Q: How can a small helical binder grip a surface that mixes greasy helical patches with hydroxyl groups and charged side chains? The target is a DinB family protein from Catalimonadaceae, and the minibinder has 94 residues.

Target: MKRTFLVALILSVLFLPEGFAQTEIALENEFADDFYPVWQRAGEYLLEVAEAMPAELYAYQPTEEIFTFAEQLMHTAANIYFLNATYIQDEDMADFDLEAEGKSKEEIMQILREAIATVDTSYHALAAGEENEPVNLFNRIETNKKRVLMLMRDHMTHHRGQLVIYLRMNGIQPPAYVGW

Starting binder: SDDDDDEELEEYLKRFMILLPMFQRLMKEYEELKKEGKKSAAKSSKIHLRFVIFALMKILRRMIAILEKSDDDDDEAIAILEAMLEFFEELLKQ

Modelled complex:
């Protein structure tokens, strides 16, 4: 009885007309309330760094042994997709074209925006207590979903810090630091 | 217990209700980009759309699992959720 009502409610929402107003809804998850804003600002900062590099310098690399600017961004996007799909959404990583070769700055920035936005989805989908669900990271590190979400931000910060140097090596002043 | 199962179902329903408008918006954006012939932008916008679909499918699978473990007769509710799951699975093939 009660369960049939819940399912009928889902059905009624699925057929709502276009233009159904969406208001900002509280996440109702204490971890997400604290860390989703941190993710949002970290993502915005990375996009500012990516925007600051002129398109003609996306192939720049400080040495032949390290990634180009474009490859750094796509590596960051690929890490987000992999960790999010595998450990948060329990899906195999889709067959995404995440190679930098042949992509314009506009394409790379769009892919990066989309990658960042997939984690917004994960925070909004996170059920109460789900952040504590166990994860066997890389098949060898016993941890949980909350730490994987924190790892995505940590990995982004790692590569963003490197990209700030790429900008400075080309005489470009980096965007102001936001680390909160 | 049935009370714990009902609370868990309500939690997943909340998450479904949060994600569904996001899905509708992203579907509209994707279709608009395709109609405008912006193939590269459409390809990129599809990535976030697929992750929203992944999240919705996970929620549906978890709701089905709760109902299947229950002693209640929920066959009609399960069939509805399975039809929704199939709908999203078909979308991922496109």
């Amino acid at each position: 009885m009660k369960r049939t009502f819940l399912v009928a409610l889902i059905l009624s929402v699925l057929f709502l007309p276009e233009g159904f107003a969406q208001t900002e809804i509280a996440l109702e998850n204490e971890f997400a309330d604290d860390f989703y804003p941190v993710w949002q600002r970290a993502g915005e900062y990375l996009l500012e760094v990516a925007e600051a590099m002129p398109a003609e310098l996306y192939a720049y690399q400080p040495t032949e042994e390290i990634f180009t600017f474009a490859e750094q961004l796509m590596h960051t996007a690929a890490n987000i997709y992999f960790l999010n799909a595998t450990y948060i959404q329990d899906e195999d990583m889709a067959d995404f074209d995440l190679e930098a070769e042949g992509k314009s700055k506009e394409e790379i920035m769009q892919i990066l925006r989309e990658a960042i936005a997939t984690v917004d989805t994960s925070y909004h989908a996170l059920a109460a207590g789900e952040e504590n669900e166990p994860v066997n990271l890389f098949n060898r590190i016993e941890t949980n979903k909350k730490r994987v979400l924190m790892l995505m931000r940590d990995h982004m910060t790692h590569h963003r810090g490197q990209l700030v140097i790429y900008l400075r090596m080309n005489g470009i002043q980096p965007p102001a630091y936001v680390g909160w | 217990s049935d009370d714990d199962d009902d609370e868990e179902l309500e939690e997943y329903l909340k998450r479904f209700m949060i994600l569904l408008p996001m899905f509708q918006r992203l579907m509209k954006e994707y279709e608009e980009l395709k109609k405008e012939g912006k193939k590269s932008a459409a390809k990129s916008s599809k990535i976030h759309l697929r992750f929203v679909i992944f999240a919705l499918m996970k929620i549906l699978r978890r709701m089905i699992a709760i109902l299947e473990k229950s002693d209640d007769d929920d066959d009609e509710a399960i069939a509805i959720l399975e039809a929704m799951l199939e709908f999203f699975e078909e979308l991922l093939k496109q």

A: It has to cover nonpolar surface while offering partners to the polar groups it shields from water. Every structure and outcome discussed here is computed, and none rests on a binding measurement. Changes always name binder residues, and each variant is compared with the parent sequence, the best design up to that point.

Q: What happens with p.Asp5Asn, p.Lys28Gln, p.His48Arg and p.Phe51Leu?

A: Predicted affinity falls sharply, and no reliable pose emerges. In the parent's helix 2, His48 hydrogen-bonds to target Ala117 and Thr121, while Phe51 nestles among target Tyr81, Ala85, Phe96 and Thr118. Disturbing both plausibly matters, though the charge that pairs Lys28 with target Glu18 also disappears.

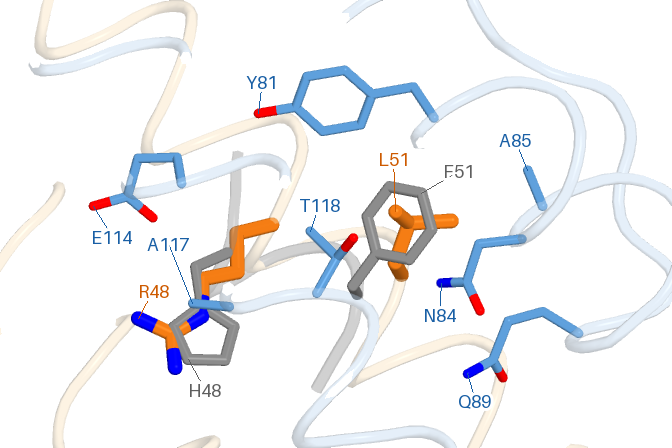
Changes p.Phe51Leu and p.His48Arg near target Tyr81, Ala117 and Thr118, with old side chains gray, new ones orange and target residues blue. Throughout, dashed lines are the polar contacts of just the one model drawn; the text counts only contacts that most of the models share.

Q: And p.Phe16Asp with p.Ala55Glu?

A: They are predicted to destabilize the complex greatly, leaving its geometry uncertain. Binder Phe16 originally rests on target Ile10, and Ala55 sits just beside target Gln89, Thr121 and Ala125. Burying a carboxylate at either spot could be costly.

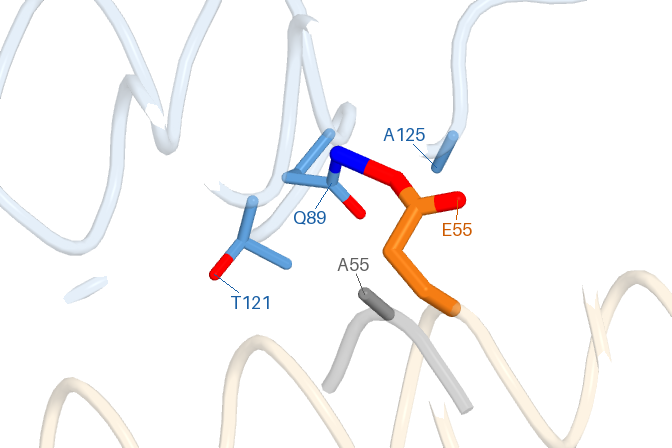
Change p.Ala55Glu beside target Gln89, Thr121 and Ala125.

Q: What about p.Arg15Val, p.Ile18His, p.Val52Thr and p.Phe54His?

A: Predicted affinity holds about level, so the parent stays. Val15 loses arginine's hydrogen bond to the target Leu27 backbone, but His18 gains bonds to target Ile25 and His124, Thr52 to target Thr121, and His54 to target Glu91. Gains and losses may cancel.

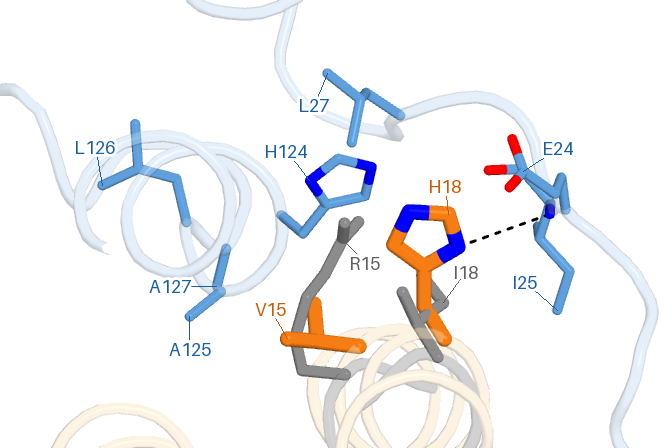
Changes p.Arg15Val and p.Ile18His near target Ile25, Leu27 and His124.

Q: How do p.Asp2Asn and p.Arg61Gly fare?

A: Predicted affinity falls steeply, with no trustworthy placement of the binder. Asp2 only grazes target Arg3 in the parent, whereas Arg61 forms a salt bridge with target Glu91. Glycine's flexibility may weaken helix 2, which could matter more than the lost bridge.

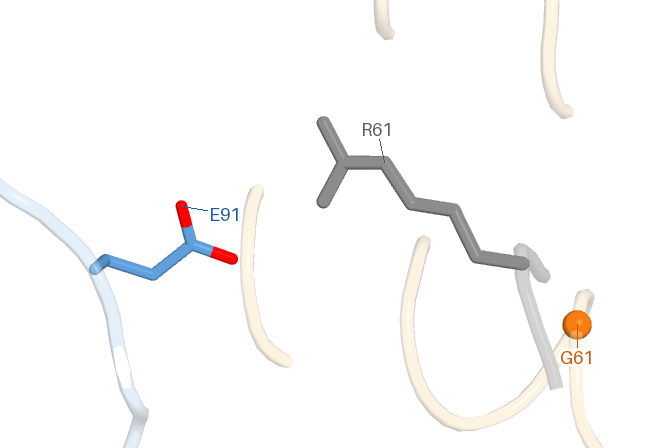
Change p.Arg61Gly opposite target Glu91.

Q: Suppose the variant carries p.Leu13Glu, p.Lys14Val, p.Ala55Ser and p.Arg62Lys?

A: That set is predicted to destabilize the complex. Position 14 loses its salt bridge to target Glu28, and Lys62, though still positive, fails to keep arginine's bridges to target Glu130 and Glu133. Position 13 also lets go of target Ile10. A hydrogen bond from Ser55 to target Gln89 apparently cannot compensate.

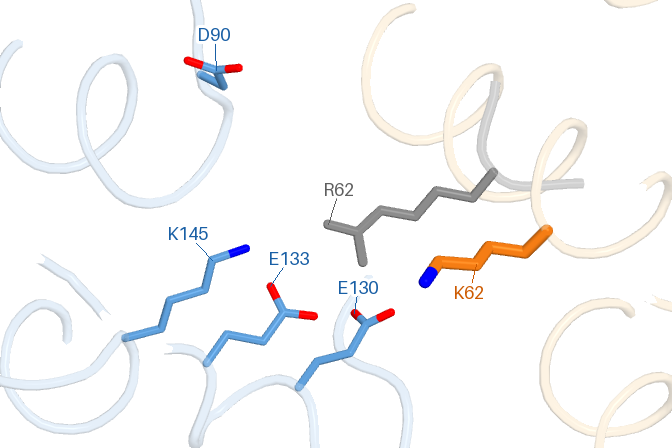
Change p.Arg62Lys near target Glu130, Glu133 and Lys145.

Q: What follows from p.His48Pro, p.Phe51Met, p.Arg62Lys and p.Ile80Phe?

A: Predicted affinity falls a long way, and the pose is unresolved. Proline cannot make histidine's side-chain hydrogen bonds and probably distorts helix 2. The Phe51 ring goes too, along with Arg62 and the Ile80 that meets target Val7 and Leu11, so blame cannot be assigned singly.

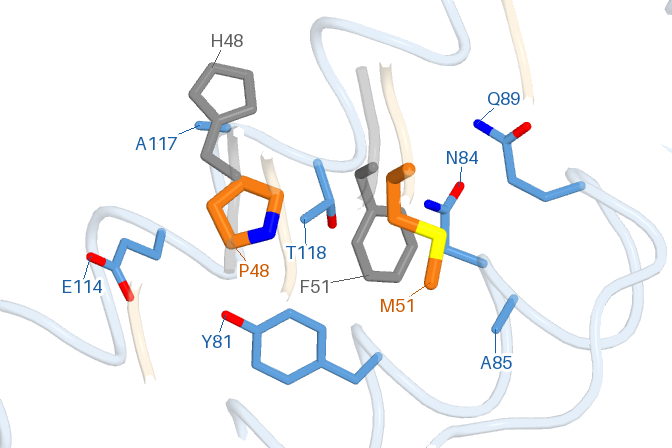
Changes p.Phe51Met and p.His48Pro near target Tyr81, Ala85 and Ala117.

Q: And p.Arg50Lys with p.Phe54Trp?

A: Predicted affinity rises, and both enter the parent sequence. Trp54 keeps the contact with target Glu91 and also reaches target Ala85, while position 50 still only brushes target Phe96. The larger ring is the likelier contributor, although it is not tested alone.

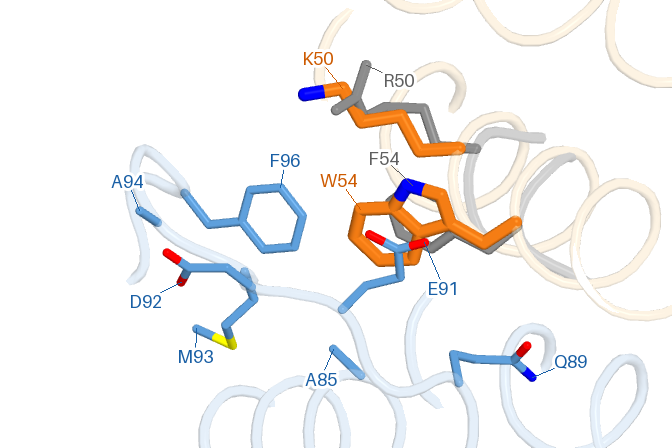
Changes p.Phe54Trp and p.Arg50Lys near target Ala85, Glu91 and Phe96.

Q: What do p.Glu11Asp and p.Ser44Ile do?

A: Predicted affinity is essentially unchanged, and neither is kept. Ile44 lies against target Gln110, Ile111 and Glu114, which serine scarcely reaches. The shorter Asp11, however, withdraws from target Ala127 and the Ala128 backbone, perhaps offsetting that gain.

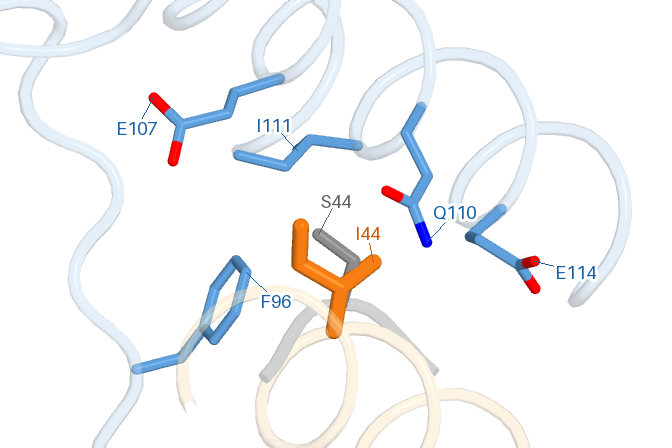
Change p.Ser44Ile beside target Gln110, Ile111 and Glu114.

Q: How about p.Arg15Ala and p.Lys58Glu?

A: The pair is predicted to destabilize the complex severely, and no dependable structure results. The parent's Lys58 bonds to the target Ile88 backbone and pairs with target Glu130, so reversing its charge may bring repulsion. Alanine also removes the side chain that reaches from position 15 to target Leu27, though the earlier Val15 variant tolerates losing that bond.

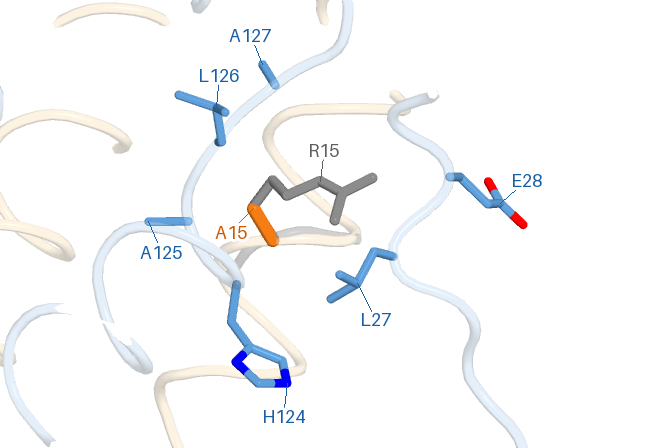
Change p.Arg15Ala, laid onto the parent's pose, near target Leu27, Ala125 and Ala127.

Q: What of p.His48Leu, p.Trp54Arg, p.Leu67Met and p.Ala77Asp?

A: Predicted affinity falls heavily. Leu48 still touches target Glu114, Ala117 and Thr118 but makes none of histidine's hydrogen bonds, suggesting that filling this space is not enough. Other causes are possible: Arg54 gives up target Ala85 while bridging to Glu91, Met67 leaves target Arg3, and Asp77 brings charge against target Val7.

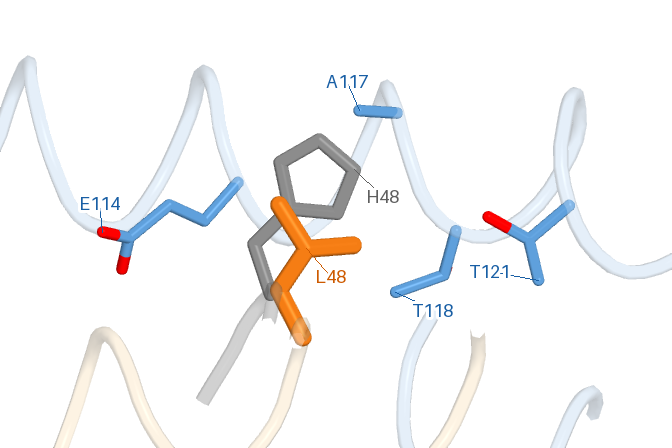
Change p.His48Leu among target Glu114, Ala117, Thr118 and Thr121.

Q: And p.Arg15Gln, p.Met17Ile, p.Arg61Asn and p.Asp72Trp?

A: The modelled complex is about as stable as before, and the parent stands. Gln15 finds the backbone of target His124 and Leu126, and Ile17 shifts from target Val13 to Phe20 and Ile25. Asn61 and Trp72 make no lasting contact, so Arg61 and the loop's salt bridge from Asp72 to target Arg3 seem dispensable here.

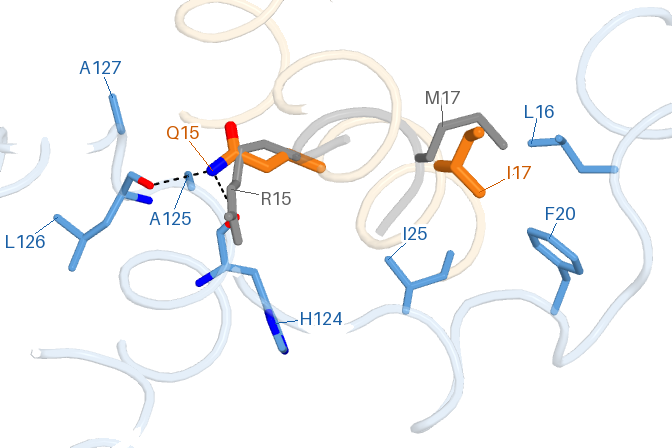
Changes p.Arg15Gln and p.Met17Ile near target Phe20, Ile25 and His124.

Q: What comes of p.Met22Glu, p.Ser44Ile, p.Lys50Tyr and p.Met84Tyr?

A: Together they are predicted to stabilize the complex, and all carry forward. Glu22 hydrogen-bonds to target Thr121 and His124, where methionine merely leans on the histidine. Ile44 again covers target Gln110 and Ile111, Tyr50 settles onto target Phe96, and Tyr84 in helix 3 trades target Ile10 for Leu11 and Leu14. Both polar pairing and broader packing may contribute.

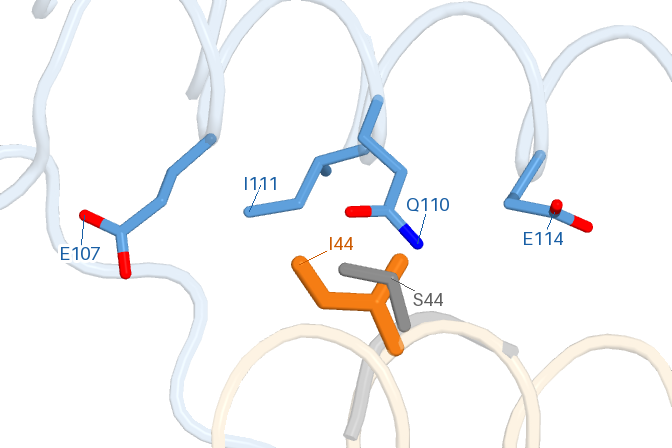
Change p.Ser44Ile near target Glu107, Gln110 and Ile111.

Q: How does p.Ile47Leu with p.Trp54His compare?

A: Predicted affinity rises, making this the parent sequence. Leu47 retains target Tyr81 and Phe96 and adds Glu114. His54 gives up target Ala85 and Gln89 but hydrogen-bonds to Glu91 and touches Met93. A polar ring may suit that acidic neighbor, though His54 also appears in an earlier neutral variant and cannot take sole credit.

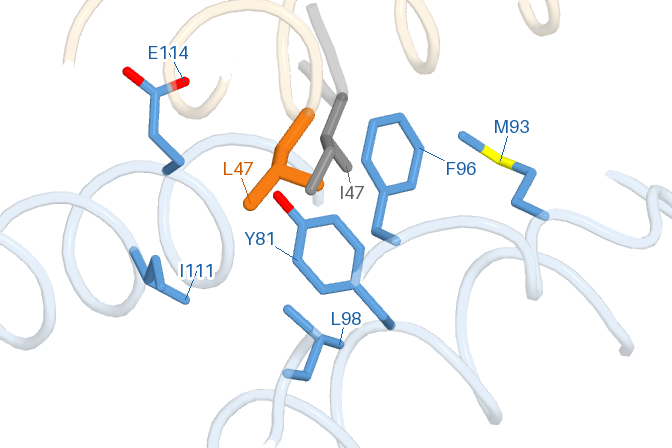
Change p.Ile47Leu among target Tyr81, Phe96 and Glu114.

Q: What about p.Leu47Met and p.Lys58Ser?

A: Predicted affinity falls. Met47 leaves target Tyr81 and extends toward Leu98, Ile111 and Ala115, while binder Tyr50 loses target Phe96. Ser58, short and uncharged, forfeits lysine's bonds to target Ile88, Gln89 and Glu130. Either change could be responsible.

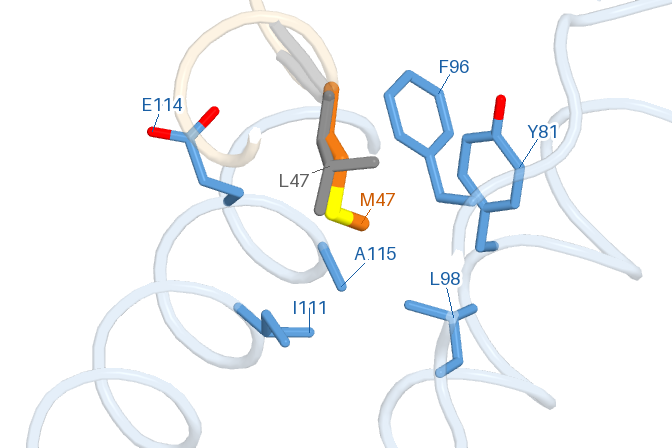
Change p.Leu47Met near target Phe96, Leu98 and Ala115.

Q: And p.Leu47Met paired with p.Glu22Arg?

A: This variant is predicted to destabilize the complex strongly. Arg22 keeps hydrogen bonds to target Thr121 and His124 and adds a salt bridge to Asp120, and Met47 remains well packed, so their own contacts do not explain the drop. Binder Arg15 does lose its bonds to the backbone of target Leu27 and His124, hinting at a disturbance along helix 1.

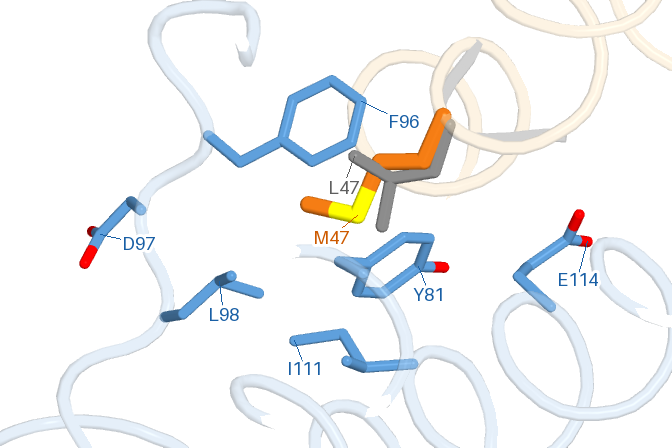
Change p.Leu47Met beside target Tyr81, Phe96 and Ile111.

Q: What happens with p.Phe16Ala and p.Ile80Val?

A: Predicted affinity falls. The smaller Val80 hardly reaches target Leu11, which isoleucine rests against. Phe16 has no persistent target contact in this parent, so any effect there is probably indirect, perhaps through support of helix 1, where Glu11, Tyr12 and Lys14 lose interactions.

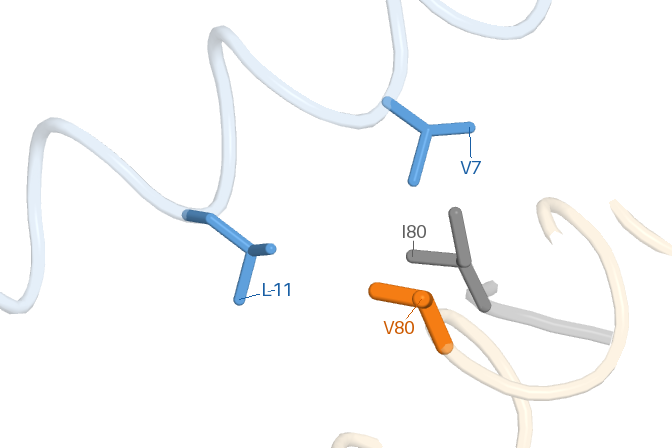
Change p.Ile80Val near target Val7 and Leu11.

Q: Which design comes out best overall?

A: The one carrying p.Met22Glu, p.Ser44Ile, p.Ile47Leu, p.Arg50Tyr, p.Phe54His and p.Met84Tyr relative to the start. Its predicted affinity is far higher, and its interface is modelled with confidence.

Final binder: SDDDDDEELEEYLKRFMILLPEFQRLMKEYEELKKEGKKSAAKISKLHLYFVIHALMKILRRMIAILEKSDDDDDEAIAILEAYLEFFEELLKQ

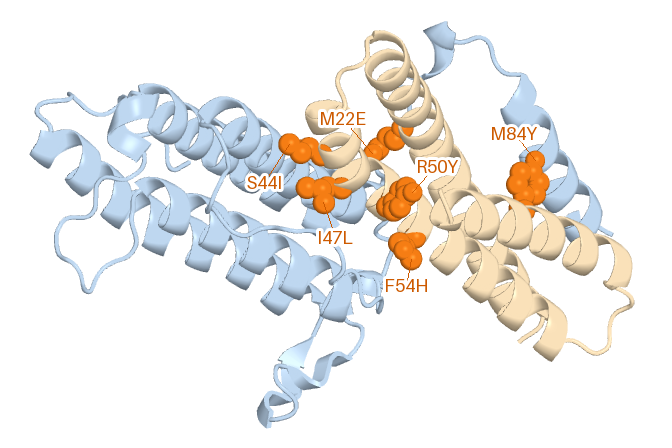
The whole final complex, with the target pale blue, the binder pale orange and side chains that differ from the start as orange spheres.

Q: So what does this target want from a binder?

A: The predictions favor a helix 2 that combines packing with specific polar bonds. That means a hydrogen-bonding His48 facing target Ala117 and Thr121, aromatic Phe51 against target Ala85 and Thr118, Leu47 and Tyr50 around target Phe96, and a ring at position 54 beside target Glu91. Long, positive Lys58 and Arg62 serve the acidic patch around target Glu130.

On helix 1, they favor Glu22 bonding to target Thr121 and His124, while position 15 accepts some variety. Binder Leu13, Ile80 and Tyr84 supply bulk against the target's greasy N-terminal helix.

They disfavor proline or glycine in helix 2, acids at positions 55 and 58, arginine at 22, methionine at 47, and trimming the hydrophobic side chains at 16 and 80. Because every variant combines changes, each of these preferences remains an inference.